# Nanobody mutations against an intradiol ring-cleavage dioxygenase domain protein

The target is an intradiol ring-cleavage dioxygenase domain-containing protein from Hyphomicrobiales.

Target sequence: MKQHLFLEAPRGERITVAGYVLDTRCRPVPRSLVEIWQADENGEYDRQGFRLRGHQFADEQGRWWFNTVVPALYPGRTRHFHFRVQRPGGDVLTTQLFFPGEPGNARDRIFDETLLMAVGPADDGQFARFDFVV

Starting nanobody, numbered sequentially along the chain: QVQLVESGGGSAQPGGSLRLSCAVSGSLLGIVAIGWFRQAPGKQRELVARIFIFTGKINYADSVKGRFTISRDNGWNTVYLQSNSLKPEDSAVYYCNVNVLGLNGSGPYDYWGQGTQVTVSS

A model of the two together, with the target as the first chain:
Amino acid sequence: MKQHLFLEAPRGERITVAGYVLDTRCRPVPRSLVEIWQADENGEYDRQGFRLRGHQFADEQGRWWFNTVVPALYPGRTRHFHFRVQRPGGDVLTTQLFFPGEPGNARDRIFDETLLMAVGPADDGQFARFDFVV
Amino acid sequence: QVQLVESGGGSAQPGGSLRLSCAVSGSLLGIVAIGWFRQAPGKQRELVARIFIFTGKINYADSVKGRFTISRDNGWNTVYLQSNSLKPEDSAVYYCNVNVLGLNGSGPYDYWGQGTQVTVSS
């Protein structure tokens, strides 16, 4: 499992992104696979490697988290993370999560306001929160 | 709604110890951090220690590092503050706190218990 997406001294602003995996009745779904990937501080993806890409299984309370950096803008897109989420024995949900307050949100055809993260300060960077419903 | 009830306050001599407890009831949904703040007369309320629920990361105020230890049970039903090597400067009302960051962009908000008094004789 890889929950720390950066090396010791990453370029860019640090952010923890975290939440629950829940079913449609708001019950935790343990052992769900959560995979994240993102653009780097220059807006570039590592298309041949695994830089800024991570995964874990949600814990017994359905919790997941990643320590990463705020992704830079990818051309033509608002700021976002990519996610895949799969409950045990279930289908794969492929989606993106978006940042509140981005000017590009209004212009990005893929943007969906139901996929906005809640973002606030943490002690050493930012904290973003989102719960997946599977 | 989450409810917070502190206990374990009281009097101590310098160098003594107290263990504070916070009973946490209700839904943890939306909570990102649980911890302790304190307020002495005429001062602003200040962070003492808190735990981020998802990562388990713990932060302490510089004034208590090495002396105070925050902990919790596995279910987050109780959060503790073990306060060792107490000083008169630690005298304050200690509040259990949760920080909430809601999915619809509401927050962050702080919710507080009633407080428990800690008095360290001078």
């Amino acid at each position: 499992m890889k929950q720390h997406l950066f090396l010791e001294a990453p370029r860019g602003e640090r952010i923890t992104v975290a939440g629950y995996v829940l079913d449609t009745r708001c019950r935790p779904v343990p052992r769900s696979l959560v995979e994240i990937w993102q653009a780097d501080e220059n807006g570039e993806y590592d298309r041949q490697g695994f830089r800024l890409r991570g995964h874990q299984f949600a814990d017994e309370q359905g919790r997941w988290w990643f320590n990463t950096v705020v992704p830079a803008l990818y051309p033509g897109r608002t700021r976002h993370f990519h996610f895949r989420v799969q409950r045990p024995g279930g289908d794969v949900l492929t989606t993106q999560l978006f940042f509140p307050g981005e000017p590009g949100n209004a212009r990005d055809r893929i943007f969906d306001e139901t996929l906005l993260m809640a973002v606030g300060p943490a002690d050493d960077g930012q904290f973003a929160r989102f719960d997946f419903v599977v | 709604q989450v409810q917070l009830v502190e206990s374990g306050g009281g009097s101590a001599q310098p160098g003594g110890s107290l263990r504070l407890s916070c009973a946490v009831s209700g839904s943890l949904l939306g909570i990102v951090a649980i911890g302790w703040f304190r307020q002495a007369p005429g001062k602003q309320r200040e962070l003492v220690a808190r735990i981020f629920i998802f990562t388990g990361k713990i932060n302490y105020a510089d004034s208590v590092k090495g002396r105070f230890t925050i902990s919790r049970d596995n279910g987050w039903n109780t959060v503790y503050l073990q306060s060792n090597s107490l000083k008169p400067e630690d005298s304050a009302v200690y509040y259990c706190n949760v920080n909430v960051l809601g999915l619809n962009g509401s927050g962050p908000y702080d919710y507080w218990g009633q407080g428990t008094q800690v008095t360290v004789s001078s």

All structures and binding changes described here are computed predictions, not measurements.

## L29W, F52T, F54Y and G102A

Relative to the starting sequence, L29W, F52T, F54Y and G102A make the predicted interaction much weaker. In CDR1, Trp29 leaves target Tyr20 for Leu22, and in CDR2, Thr52 gives up target Asp123. Tyr54 stays against the target strands around Ala18 and Trp65, losing Tyr20 but hydrogen bonding to Arg129. Ala102 in CDR3 makes only glancing contacts. No single mutation can be blamed.

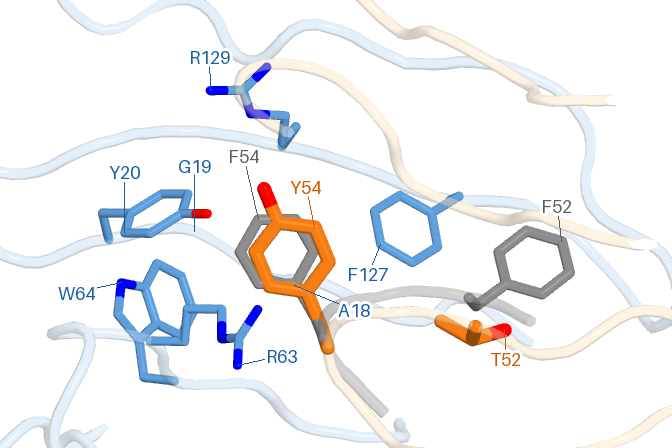
F54Y and F52T near target Ala18, Tyr20, Arg63 and Phe127, with old side chains gray, new ones orange and target residues blue. These views use one predicted model apiece and draw its polar contacts as dashes; the text goes by what most predictions agree on, which may be fewer bonds.

## F52R and L103V

Introducing F52R and L103V is predicted to lower binding. Arg52 forms no salt bridge with target Asp123, and binder Asn59 loses its hydrogen bond to that aspartate. In CDR3, the shorter Val103 only grazes the surface where leucine lay against target Arg129, Phe130 and Asp131.

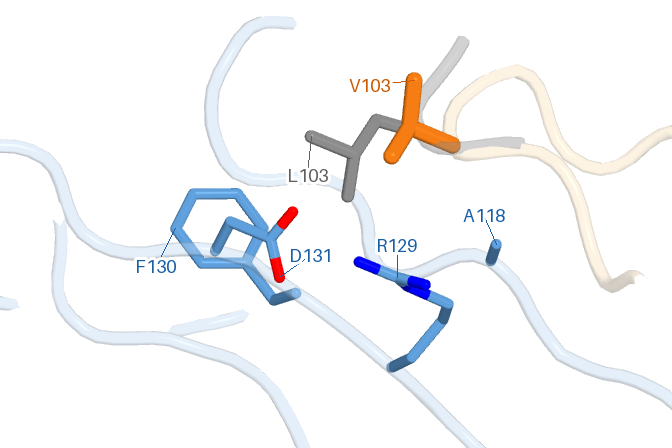
L103V with target Ala118, Arg129, Phe130 and Asp131.

## F52N

Once F52N is introduced, the modelled interaction strengthens. The phenylalanine rested on target Asp123, whereas the asparagine just brushes Phe127, so the contacts do not explain the gain. A small amide may suit the neighborhood of a carboxylate better than a hydrophobic ring does. This design becomes the parent sequence.

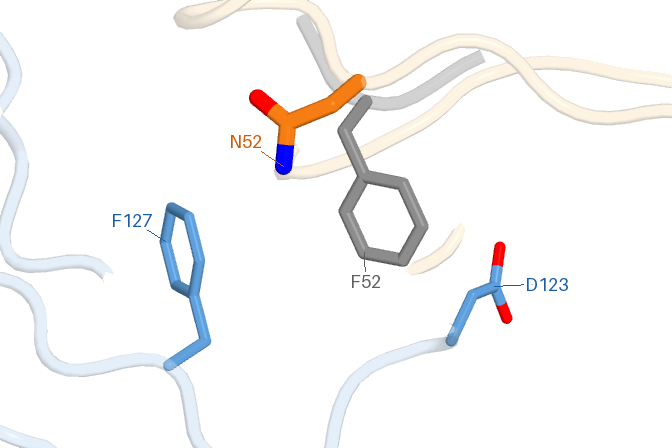
F52N with target Asp123 and Phe127.

## V32I and P108A

With V32I and P108A, the predicted association improves. Ile32 in CDR1 keeps target Phe127 and, being a carbon larger, also reaches Arg129, while Ala108 in CDR3 eases away from target Pro121. Binder Leu101 picks up Phe127, and Asn59 hydrogen bonds to target Asp124. Fuller packing around Phe127 is a plausible cause, and both mutations are carried forward.

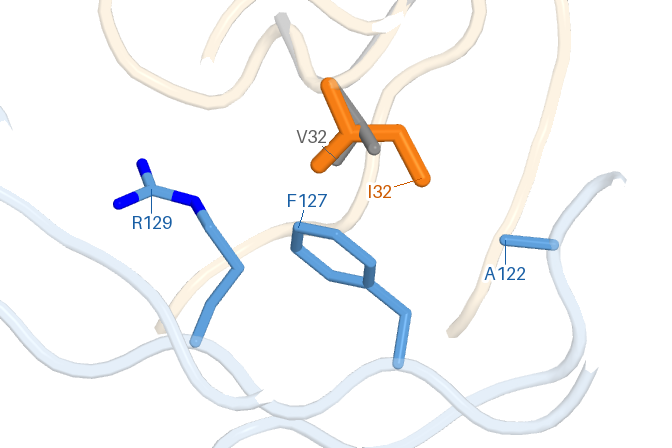
V32I with target Ala122, Phe127 and Arg129.

## L29I, F54L, L101I and G102I

The bottom line on L29I, F54L, L101I and G102I is much poorer predicted binding. Leu54 loses both the packing against target Trp65 and the backbone hydrogen bond to it, suggesting that leucine fills this site less well than a flat ring. Ile29 lets go of target Tyr20, and binder Arg72 comes close to the like-charged target Arg63. Ile101 touches more of the target and Ile102 remains peripheral, but the set is dropped.

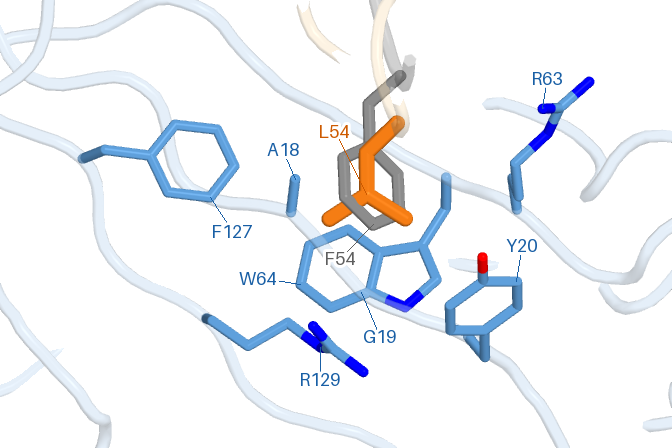
F54L with target Ala18, Gly19, Tyr20, Arg63 and Phe127.

## N104R

Carrying N104R, the nanobody is expected to bind about as before. Neither asparagine nor arginine at this CDR3 position makes a lasting contact with the target, and the parent sequence is unchanged.

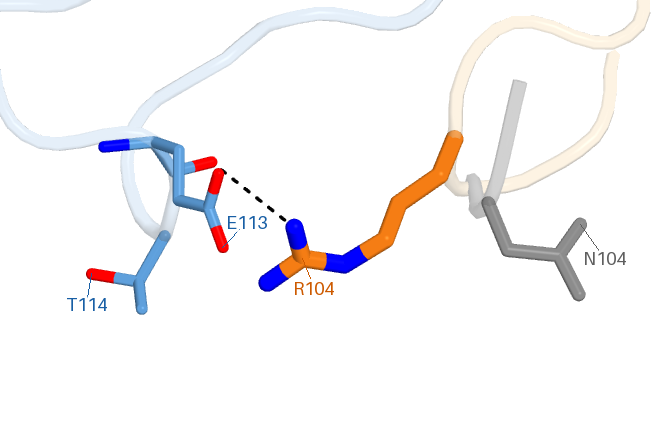
N104R with target Glu113 and Thr114.

## N99R, V100D, L103D and N104R

Relative to the parent sequence, N99R, V100D, L103D and N104R make the predicted interaction stronger. Arg99 hydrogen bonds to the backbone of target Pro121, and Arg104 now bonds to the backbone of Glu113 and lies against Leu116. Asp100 makes no steady contact, and Asp103 only light ones. The CDR3 main chain engages too, with Gly102 bonding to target Arg129 and Gly105 to the Met117 backbone.

Since N104R did nothing alone, the other mutations may reposition the loop so that its long side chain can reach a backbone carbonyl. All four enter the parent sequence.

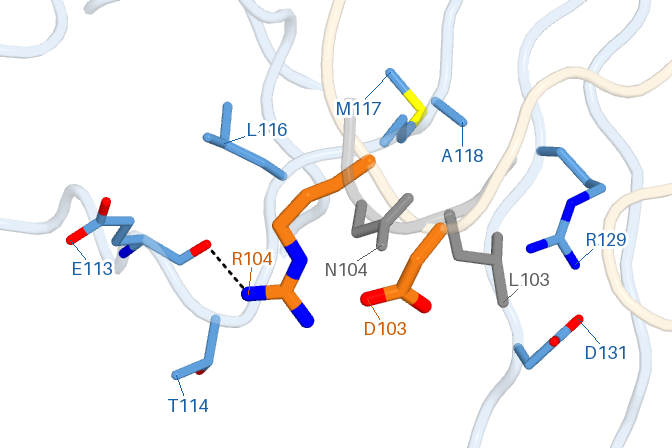
N104R and L103D with target Glu113, Leu116, Met117, Arg129 and Asp131.

## D103W

Introducing D103W should leave predicted binding intact. Aspartate skims target Leu116, Ala118 and Arg129, and tryptophan skims only Ala118. Such different side chains performing alike suggests that position 103 contributes little directly. Asp103 stays.

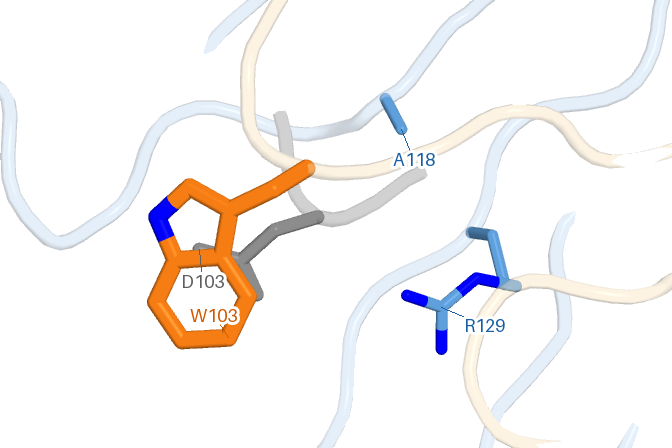
D103W with target Ala118 and Arg129.

## L29R and D103E

Once L29R and D103E are introduced, the computed interaction persists essentially unaltered. Arg29 trades target Tyr20 for Leu22 and a salt bridge with Asp131, but also sits near the positive Arg129. Glu103 remains marginal, and binder Gly102 loses its bond to Arg129. Gains and losses may cancel, and neither mutation is kept.

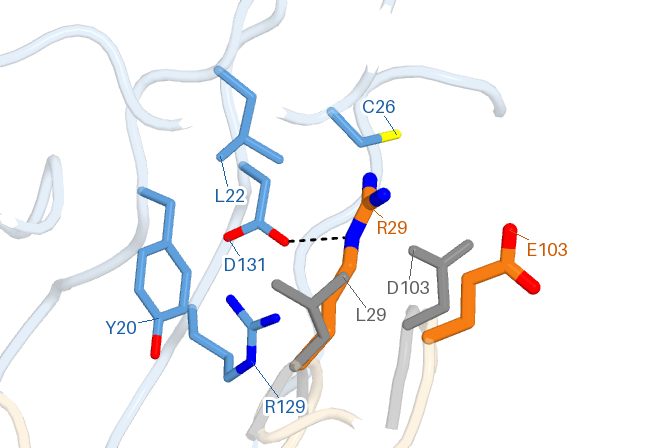
L29R and D103E with target Tyr20, Leu22, Arg129 and Asp131.

## N52L, T55L, L101S and A108W

With N52L, T55L, L101S and A108W, the modelled association deteriorates. Trp108 spreads over target Ala118 to Pro121 and Phe127, covering much of the surface that the small, polar Ser101 vacates. In CDR2, Leu52 loses target Phe127 and Leu55 adds Thr16, while neighboring Phe54 loses its packing and hydrogen bond with target Trp65. The added bulk apparently cannot make up for these losses.

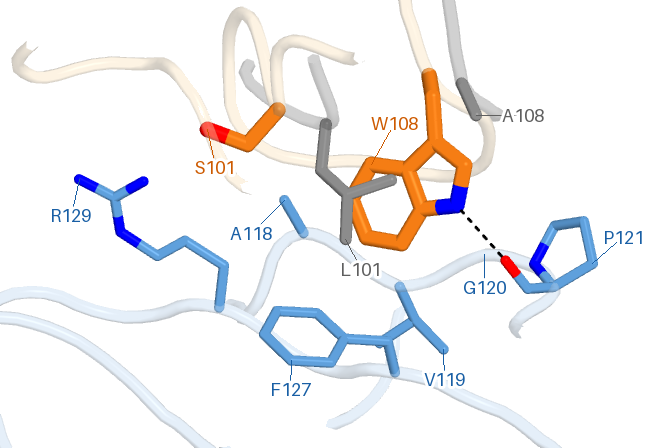
A108W and L101S with target Ala118 to Pro121, Phe127 and Arg129.

## G30S and L101Y

For G30S and L101Y, the prediction is much poorer binding. Ser30, like the glycine, only grazes target Arg129. Tyr101 keeps target Ala118 and Phe127 and hydrogen bonds to the Gly120 backbone, yet binder Asn59, Gly102 and Arg104 lose their bonds to target Asp124, Arg129 and Glu113. The larger ring may displace CDR3, though the loss of a flexible glycine in CDR1 could also matter.

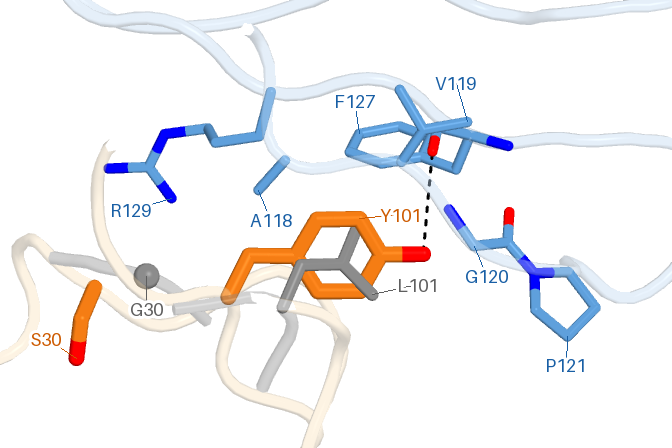
L101Y and G30S with target Ala118, Gly120, Phe127 and Arg129.

## F54M and G102Y

With F54M and G102Y in place, the nanobody is predicted to bind far more loosely. Met54 loses target Trp65, as leucine did, and Arg129 as well. Tyr102 lacks the glycine's backbone bond to Arg129, and binder Arg104 and Gly105 release target Glu113 and Met117. Glycine may allow a loop conformation that larger residues resist, but both sites are disturbed at once.

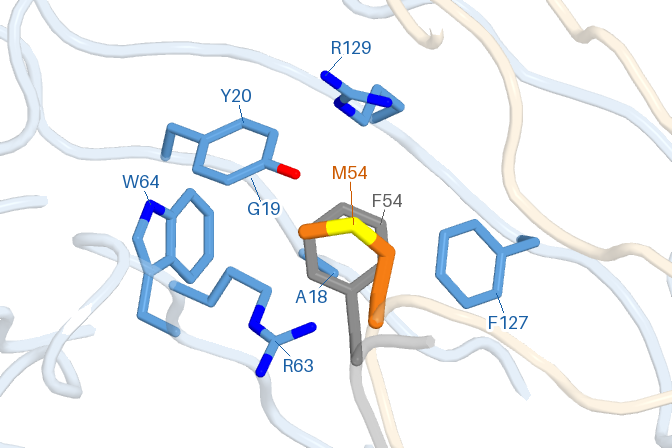
F54M with target Ala18, Tyr20, Arg63, Phe127 and Arg129.

## F54Y, K57N, R99M and R104E

Relative to the parent sequence, F54Y, K57N, R99M and R104E make the modelled interaction much weaker. Tyr54 retains nearly all the phenylalanine's contacts, but Asn57 reduces the salt bridge with target Asp124 to a hydrogen bond. Met99 touches target Ala122 without bonding to Pro121, and Glu104 loses Glu113 and Leu116. Stripping positive, hydrogen-donating side chains from these acidic loops is the likeliest cause.

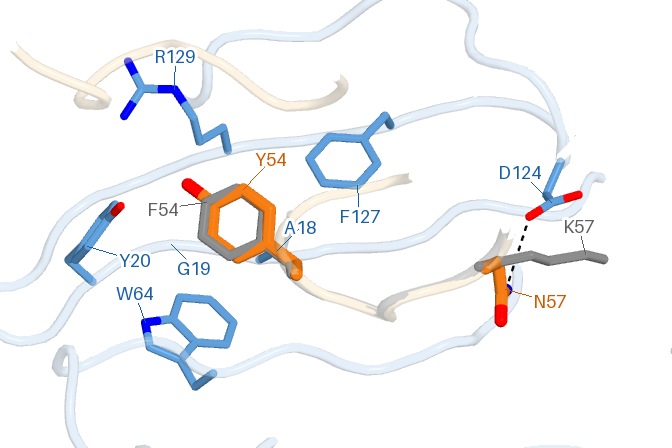
F54Y and K57N with target Ala18, Tyr20, Asp124 and Phe127.

## L29M and K57P

Introducing L29M and K57P is expected to lower binding. Met29 slips off target Tyr20 and only brushes Arg129. Pro57 cannot replace the lysine's salt bridge with target Asp124, and binder Asn59 loses that partner too. The Gly102 bond to target Arg129 also goes, so the disruption extends beyond the mutated loops.

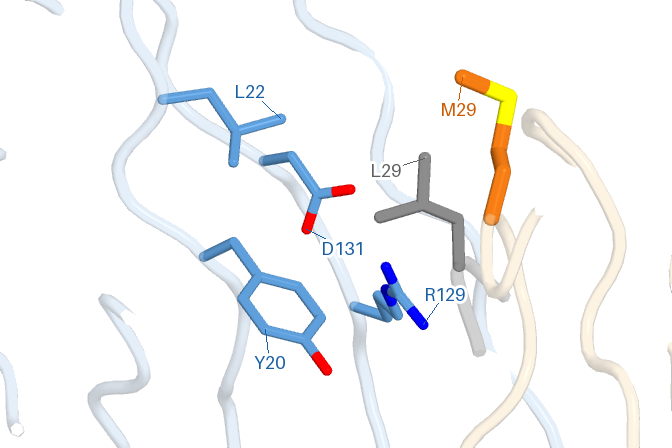
L29M with target Tyr20, Leu22, Arg129 and Asp131.

## L29I and F54Y

Once L29I and F54Y are introduced, the predicted interaction is about the same. Ile29 holds target Tyr20, and Tyr54 reproduces the phenylalanine's contacts, including the backbone bond to Trp65. Tyrosine thus seems tolerated, which suggests that the earlier F54Y designs suffered from their accompanying mutations. The parent sequence stays as it is.

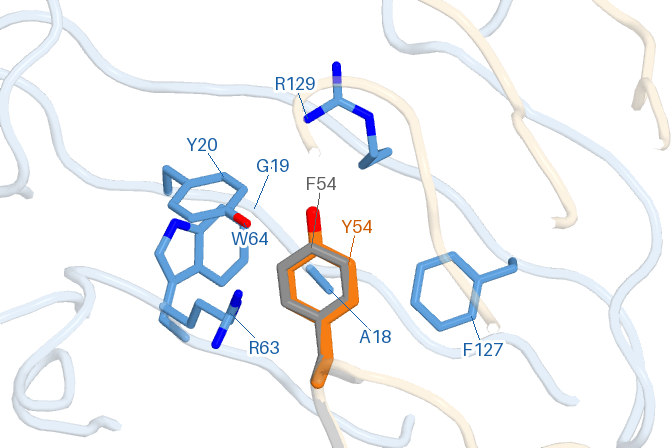
L29I is paired with F54Y, the mutation shown here with target Ala18, Tyr20, Arg63, Phe127 and Arg129.

## I53A, F54Y, T55I and R99S

With I53A, F54Y, T55I and R99S, the predicted association deteriorates sharply. The nanobody cannot be placed reliably on the target, so the new contacts cannot be read. In the parent sequence, Ile53 and Thr55 flank Phe54, near target Arg63 and Trp65 respectively, while Arg99 bonds to target Pro121. Altering these supports together may unsettle both CDR2 and CDR3.

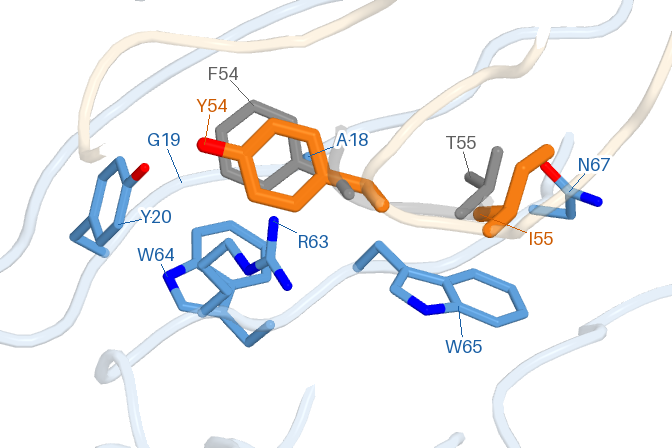
F54Y and T55I with target Ala18, Tyr20, Arg63 and Trp65.

## L28N, I32G, L101I and S106Q

The computed verdict on L28N, I32G, L101I and S106Q is much poorer binding. Gly32 has no side chain to meet target Phe127 and Arg129, and Ile101 keeps Phe127 but leaves Ala118 and Gly120. Asn28 and Gln106 touch only lightly, like the residues they replace. Thinner hydrophobic packing around Phe127 probably contributes.

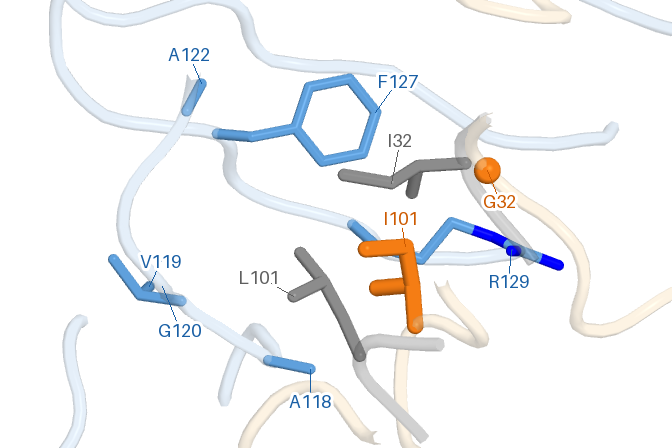
L101I and I32G with target Ala118, Gly120, Phe127 and Arg129.

## N52F, K57R, R99N and D103P

Given N52F, K57R, R99N and D103P, the nanobody is predicted to bind much more loosely. Phe52 returns to target Asp123, undoing a favorable mutation, while Arg57 preserves the salt bridge with Asp124. Asn99 no longer reaches target Pro121. Pro103 meets target Asp131, but its neighbors Gly102 and Arg104 lose their hydrogen bonds, perhaps because proline constrains the loop.

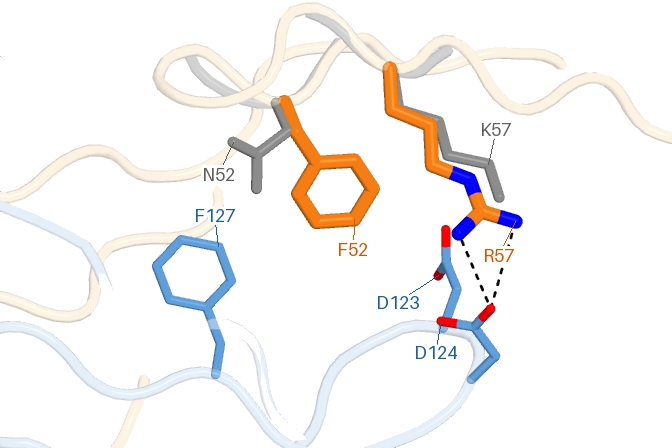
K57R and N52F with target Asp123, Asp124 and Phe127.

## What the predictions favor

The best design carries V32I, F52N, N99R, V100D, L103D, N104R and P108A. It is predicted to bind far better than the starting nanobody, with a confidently modelled interface.

Final sequence: QVQLVESGGGSAQPGGSLRLSCAVSGSLLGIIAIGWFRQAPGKQRELVARINIFTGKINYADSVKGRFTISRDNGWNTVYLQSNSLKPEDSAVYYCNVRDLGDRGSGAYDYWGQGTQVTVSS

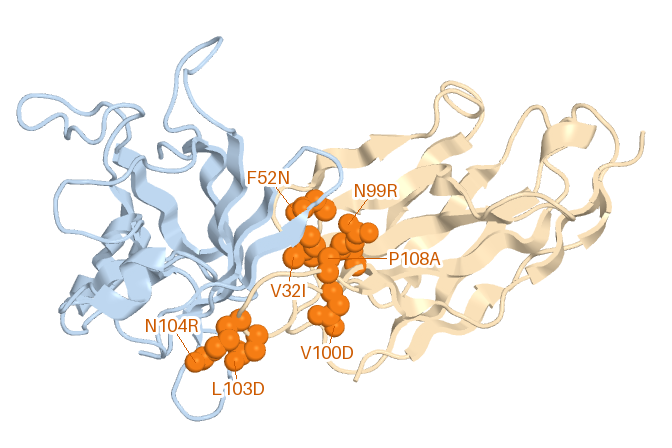
The final complex, with the target pale blue, the nanobody pale orange and side chains that differ from the start as orange spheres.

The predictions favor an aromatic ring, phenylalanine or tyrosine, at binder position 54, lying across the target strands that carry Ala18, Tyr20, Arg63 and Trp65. Around target Phe127 they favor aliphatic packing from Ile32 and Leu101, with the small, polar Asn52 alongside. The acidic target residues Asp123 and Asp124 are met by binder Arg50, Lys57 and Asn59.

In CDR3, the favored arrangement has Arg99 and Arg104 bonding to the target backbone at Pro121 and Glu113. Gly102 bonds to target Arg129, and Gly105 and Gly107 pair with the main chain at Met117 and Val119. Positions 29 and 103 accept some variety.

The mutations to avoid are nonaromatic residues at 54, replacements of Leu101 or Gly102, glycine at 32, a return to phenylalanine at 52, and loss of positive charge at 57, 99 or 104. Most were tested only in combination, so their individual costs are uncertain. Extra contacts at one residue are not favored when they come at the expense of the Trp65 contact or the CDR3 hydrogen bonds.